Side-chain edits to a nanobody against a Halomonas desiderata DUF6683 family protein

The surface covered by the nanobody was mostly helical, with some adjoining loops, and mixed aliphatic and aromatic side chains with polar ones. It belonged to a DUF6683 family protein from Halomonas desiderata, of which the sequence shown may be a single domain. All structures and binding effects described here were computed, and none was measured.

Target sequence: MASQFDELLRYNQMDPTDLADALTAYTVVMWLVANDRLDGQSDPARLKAVSEQIGPQFRAAPELRSLSPEQRAAEYERVAAMSLYGIAAYTAFEQKGDRSAKAELQAAAQESMQRVGWDLAALDITHRGFKPRR

Starting nanobody sequence: QVQLVESGGGSVQAGGSLRLSCAASGVTFRIILMGWFRQAPGKQREFVAAIIVGDGTTYYADSVKGRFTITRDNAKNTMYLQMDSLKPEDTAVYYCNALELRNFYSGKKYWGQGTQVTVSS

Co-folded model of the target and the binder:
């Protein structure tokens, strides 16, 4: 259901017409999956801090600013689908006790973000956004 | 709030079939995952099957794979478990379950009241 992601963005005071907000949410979801944090260990203030930290970088990125309206819509749909799938699949694998499938999902999340320069295993989410893990 | 109500439980002979239903009501648009668990007397509640609401992807416990089929009717917000080739070890109270996602990392799980399935040899 494509509208589920829109409502999740709005619930978290994010703008579903802004691809940068969708990409920020996707980045946070990938971090939560990769680091076993979808059990509710993070708090909402940290999501806002990440949004303030990395959202402007997405909005300023030339490759995103050059997208046509059709390309933006397609990228939004891809990001929404991957975000919701990541959360749902992680939870299903936890419920099933399928550690191998969960590890594969976590590796895929880490790999996807490394390709765009984010080493999720080296970062923590803090009240000031992403910071290097000690 | 989300409410889940199971139905369709009962008694059957080994080799028989049953179809369980789980109707979801309330504010359901944030439900991203639904599933079935079961609990036999003296045992821990165990995973049976799950379905991702958005794309319909399904997962099954090894003990039921090939015999049970989970489906969902999005229009009715109702999930089903078709149970075929039933065995006495499938005897349990079956619970439906849903995950509501409010924050991207702060979800709430809902449980139905359970429905009894009894398989006689």

Numbering runs sequentially along each chain and follows no antibody scheme. Each variant was made from, and compared with, the best design so far, called the incumbent.

1. I32F, in CDR1, was computed to be strongly unfavorable. The binder's Ile32 had rested against target Ile87 and Ala88, whereas the variant could not be placed reliably on the target. A rigid ring may have been too bulky for this spot, and the starting design remained the incumbent.

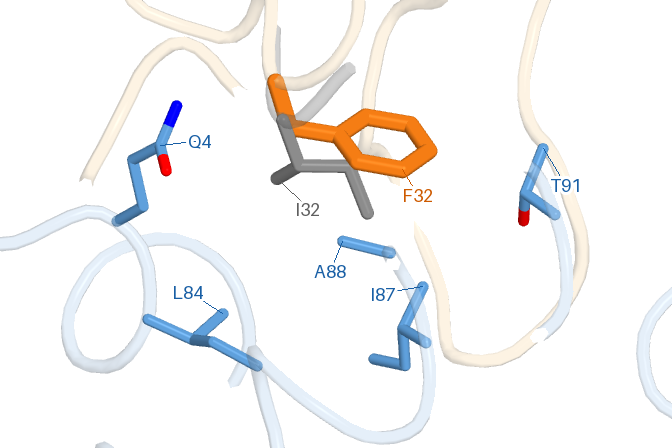
The I32F site with target Gln4, Leu84, Ile87, Ala88 and Thr91; in close-ups the old side chain is gray, the new one orange and the target's residues blue. The close-ups each come from a single predicted structure, whose polar contacts are dashed; the text counts only contacts that most of the models share.

2. With G54F in CDR2 and L99Y in CDR3, the modelled interaction got stronger. Gly54 had only grazed target Met1, but Phe54 reached the hydrophobic side chains of target Leu84 and Tyr85. Tyr99 lay against target Thr91, as the leucine had. The pair was carried forward, although this comparison could not divide the credit.

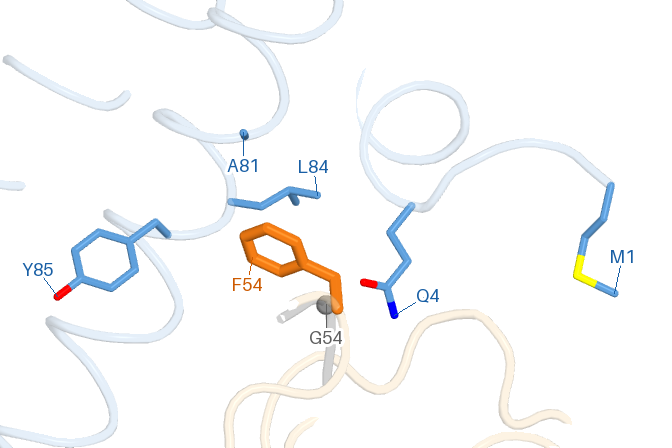
G54F with target Met1, Gln4, Ala81, Leu84 and Tyr85.

3. I32W, Y59W and F104H, one in each CDR, were together expected to hurt badly and were discarded. Both tryptophans touched more of the target, but His104 left the largely hydrophobic pocket of target Leu8, Asn12, Ala25 and Val29 for Pro44. The binder's Phe29 also lost its backbone hydrogen bond to target Gln4. Withdrawing a nonpolar ring from the pocket was one plausible cost.

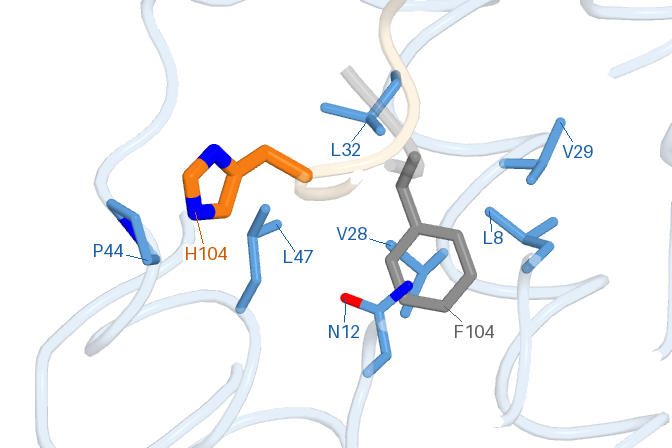
F104H with target Leu8, Asn12, Val28, Val29, Leu32, Pro44 and Leu47.

4. Y105F, in CDR3, had essentially no predicted effect and was not retained. Tyr105 had formed backbone hydrogen bonds with target Asp39 and Gly40, while Phe105 lost these and settled among target Val28, Leu32 and Leu47. Nonpolar packing apparently made up for the polar contacts.

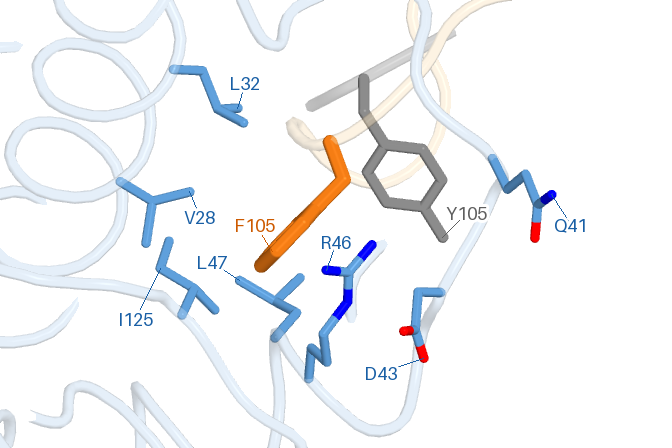
Y105F with target Val28, Leu32, Gln41, Asp43, Arg46, Leu47 and Ile125.

5. For R30Y and L33S in CDR1, combined with A50I in CDR2, the predicted effect was sharply negative. Tyr30 met target Gln4 and Ile50 reached target Ala92 and Gln95, but the small, polar Ser33 gave up leucine's packing on target Thr91 and Ala92. The binder's backbone at positions 29 and 31 also stopped hydrogen bonding to Gln4. Either loss could have mattered, and the incumbent stood.

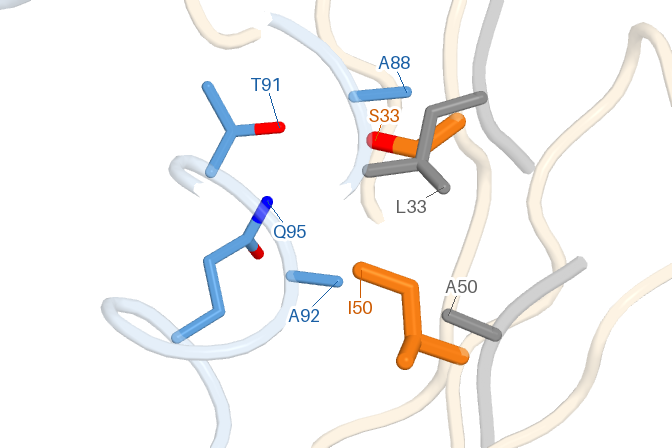
L33S and A50I with target Ala88, Thr91, Ala92 and Gln95.

6. L101F, in CDR3, was computed to be unfavorable and was dropped. Leu101 had bridged target Leu8 and Ile87, and the phenylalanine kept Leu8 but exchanged Ile87 for Leu84. Both side chains are hydrophobic, so the branched shape of leucine probably fitted better.

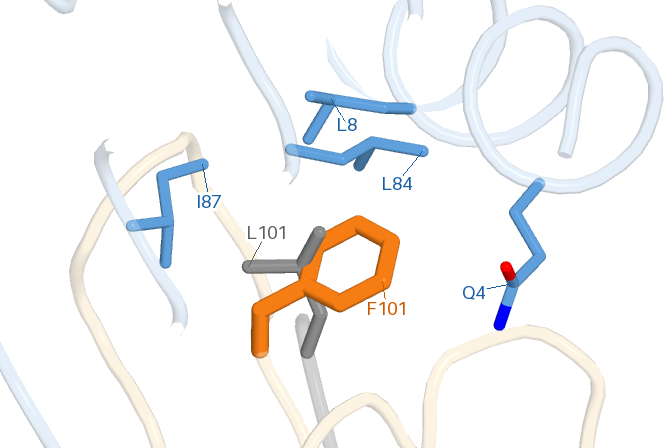
L101F with target Gln4, Leu8, Leu84 and Ile87.

7. F54S left the modelled interaction about as strong as before. Ser54 touched target Met1 in place of Leu84 and Tyr85, while the binder's Ile52 and Tyr105 regained contact with target Ala89 and Leu32, respectively. Phe54 stayed, but its ring seemed dispensable, hinting that L99Y had contributed to the earlier gain.

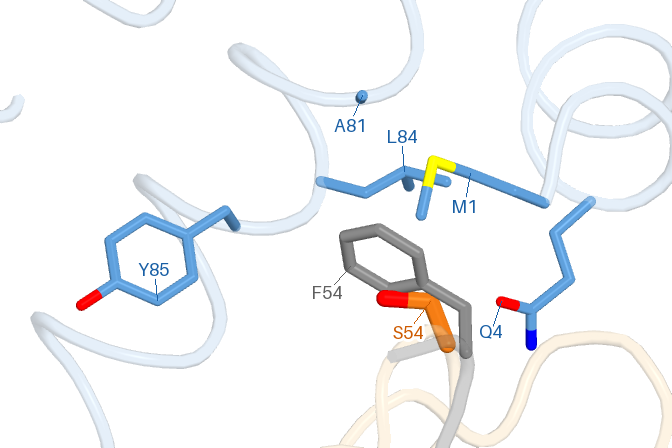
F54S with target Met1, Gln4, Ala81, Leu84 and Tyr85.

8. F29S, in CDR1, was expected to help, and the variant became the incumbent. Phe29 had leaned on target Glu7, whereas Ser29 formed a hydrogen bond with it and preserved the backbone bond to target Gln4. A hydroxyl was presumably a better partner for the carboxylate than a nonpolar ring.

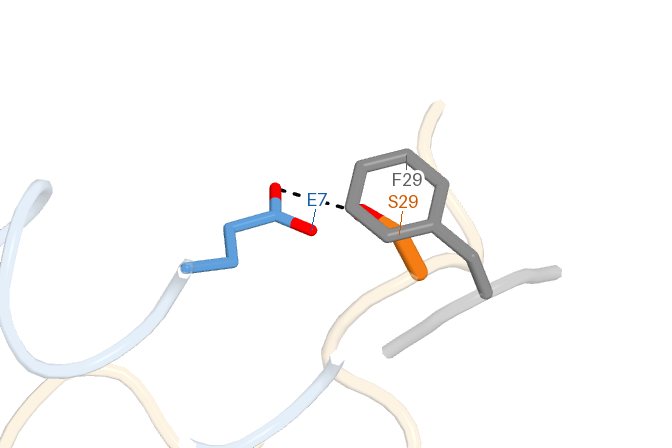
F29S with target Glu7.

9. Y59G in CDR2, with Y99L and R102Y in CDR3, weakened the modelled interaction. Gly59 no longer covered target Ala92 and Phe93, and Leu99 lacked the hydrogen bond that Tyr99 had made to target Asp39 in the incumbent. Tyr102 still touched target Tyr11 but lost a backbone bond to Asn12. With something forfeited at each site, no single edit could be blamed, and none was kept.

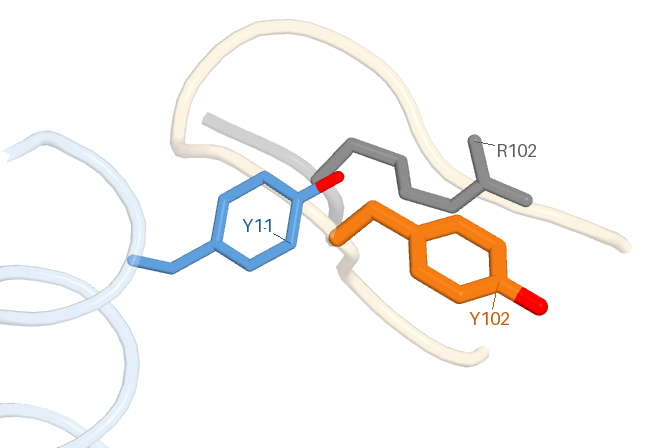
R102Y with target Tyr11.

10. The CDR3 pair N103D and F104W was computed to be roughly neutral and was set aside. Asp103, replacing an asparagine that had made little contact, hydrogen bonded to target Ser42. Trp104 kept the pocket contacts of the phenylalanine and added target Leu47 and Ile87. The pocket seemed to accept a larger ring, but the contacts did not explain the absence of a gain.

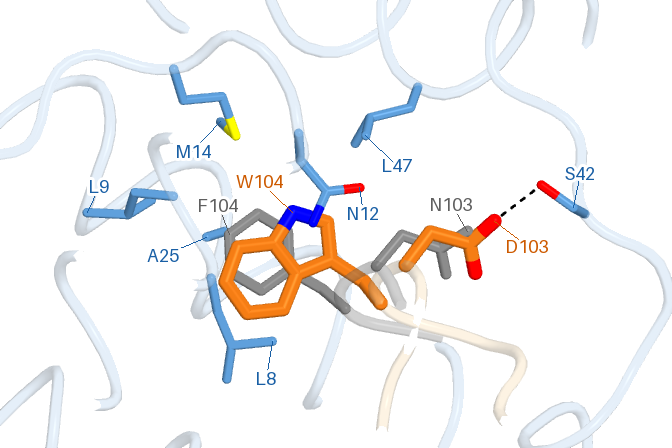
F104W and N103D with target Leu8, Leu9, Asn12, Met14, Ala25, Ser42 and Leu47.

11. R30L, I32V and L33S, all in CDR1, had a strongly negative predicted effect and were rejected. In the incumbent, Arg30 had formed a salt bridge with target Glu7, while Ile32 and Leu33 covered target Ile87, Ala88, Thr91 and Ala92. No dependable binding geometry emerged for the variant, so the cost of shrinking those two hydrophobic side chains remained a conjecture.

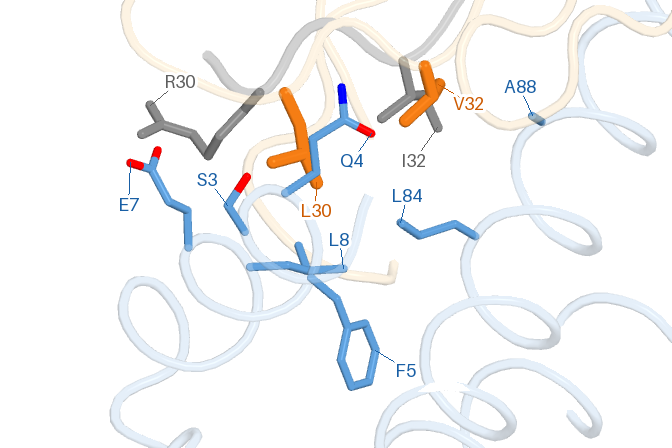
R30L and I32V with target Ser3, Gln4, Phe5, Glu7, Leu8, Leu84 and Ala88.

12. Combining F54Y with Y105E was expected to hurt, leaving the incumbent in place. Tyr54 retained its packing and added hydrogen bonds to the target backbone at Ala81 and Tyr85. Glu105 formed a salt bridge with target Arg46 but lost the tyrosine's contacts with target Ser42 and Leu47. Placing a charge beside target Leu32 may have cost more than the new bonds returned.

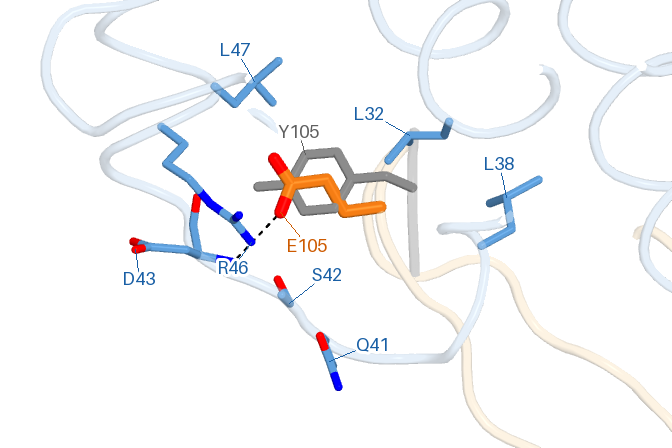
Y105E with target Leu32, Leu38, Gln41, Ser42, Asp43, Arg46 and Leu47.

13. S29N in CDR1, with A50I and I52L in CDR2, made the modelled interaction much weaker and was not adopted. Asn29 traded the hydrogen bond to target Glu7 for one to the backbone of target Ser3, and Leu52 kept the contacts with target Tyr85 and Ala88. Ile50 pressed on target Ala92 and Gln95, while the binder's Asn97 and Tyr99 lost their bonds to target Gln95 and Asp39, respectively. Crowding at position 50 would also fit variant 5, but that edit was never tested alone.

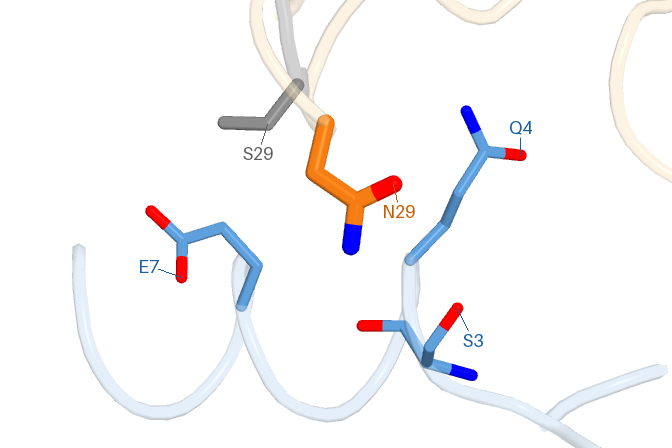
S29N with target Ser3, Gln4 and Glu7.

14. The predicted effect of R30F in CDR1, with N103A and Y105F in CDR3, was positive, and all three entered the incumbent. Phe30 lay on target Glu7 and Tyr11 without the arginine's salt bridge, and Ala103 remained peripheral. Phe105 moved into the pocket of target Leu8, Asn12, Ala25, Val28 and Val29, while the binder's Phe104 shifted to target Arg46, Leu47 and Ile125. Since Y105F alone had been neutral in an earlier design, the gain may have depended on its companions.

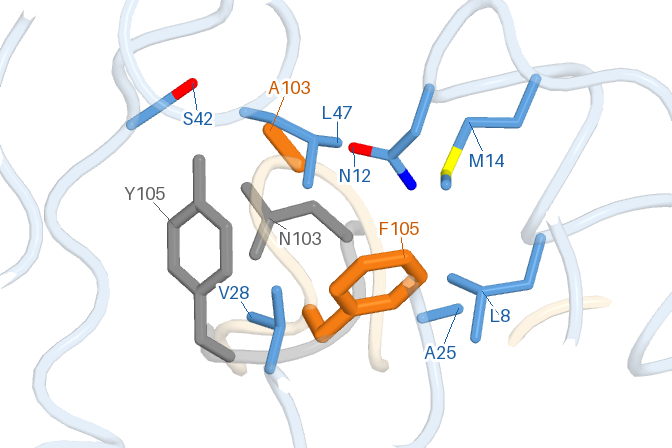
Y105F and N103A with target Leu8, Asn12, Met14, Ala25, Val28, Ser42 and Leu47.

15. Y59A was computed to be unfavorable and was discarded. Tyr59 had covered target Ala92 and Phe93, whereas alanine made no lasting contact. This single edit suggested that the ring's packing mattered, in agreement with variant 9.

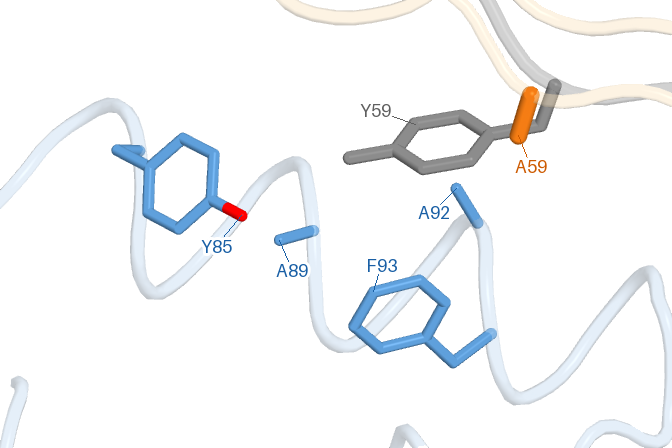
Y59A with target Tyr85, Ala89, Ala92 and Phe93.

16. L33Y and F54W together were expected to hurt severely, and the incumbent was kept. Leu33 had sat against target Thr91 and Ala92, and Phe54 against target Met1, Leu84 and Tyr85. The variant yielded no trustworthy complex, so crowding by either larger side chain was only a possible cause.

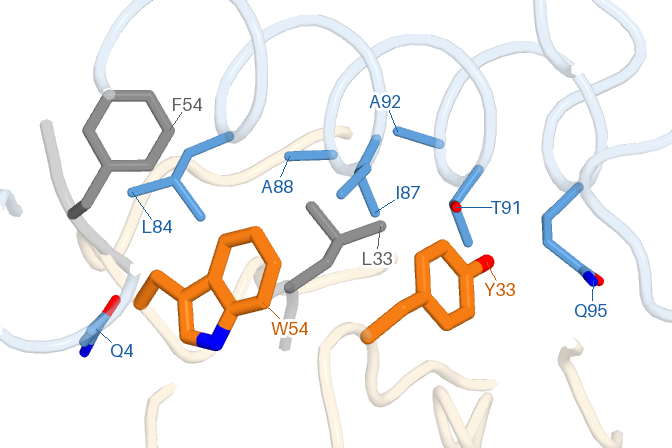
F54W and L33Y with target Gln4, Leu84, Ile87, Ala88, Thr91, Ala92 and Gln95.

The best design overall was variant 14, carrying F29S, R30F, G54F, L99Y, N103A and Y105F. Its interface was modelled with confidence, and its predicted binding was far better than that of the starting design.

Final nanobody sequence: QVQLVESGGGSVQAGGSLRLSCAASGVTSFIILMGWFRQAPGKQREFVAAIIVFDGTTYYADSVKGRFTITRDNAKNTMYLQMDSLKPEDTAVYYCNAYELRAFFSGKKYWGQGTQVTVSS

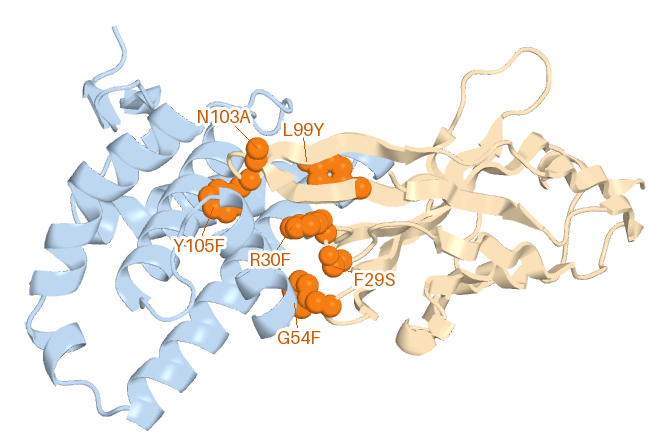
The final complex, with the target pale blue, the binder pale orange and the side chains that differ from the start as orange spheres.

The predictions favored a binder that covered the target helix from Leu84 to Phe93 with aliphatic side chains at positions 32, 33 and 101 and a tyrosine at 59. They also favored uncharged aromatics at 104 and 105, one of them filling the target pocket around Leu8, Ala25 and Val29. At the polar edge, serine at 29 suited target Glu7, and the best design kept backbone bonds to target Gln4 and a bond from binder Asn97 to target Gln95. Tyrosine at 99 and phenylalanine at 30 accompanied gains without being isolated, while position 54 tolerated serine.

The clearest things to avoid were phenylalanine at 32 or 101 and loss of the ring at 59. Replacing Leu33, enlarging Ala50, and placing histidine at 104 or glutamate at 105 were disfavored only in combination with other edits. Additional contacts did not reliably improve predicted binding, which appeared to depend more on matching shape and polarity to each site.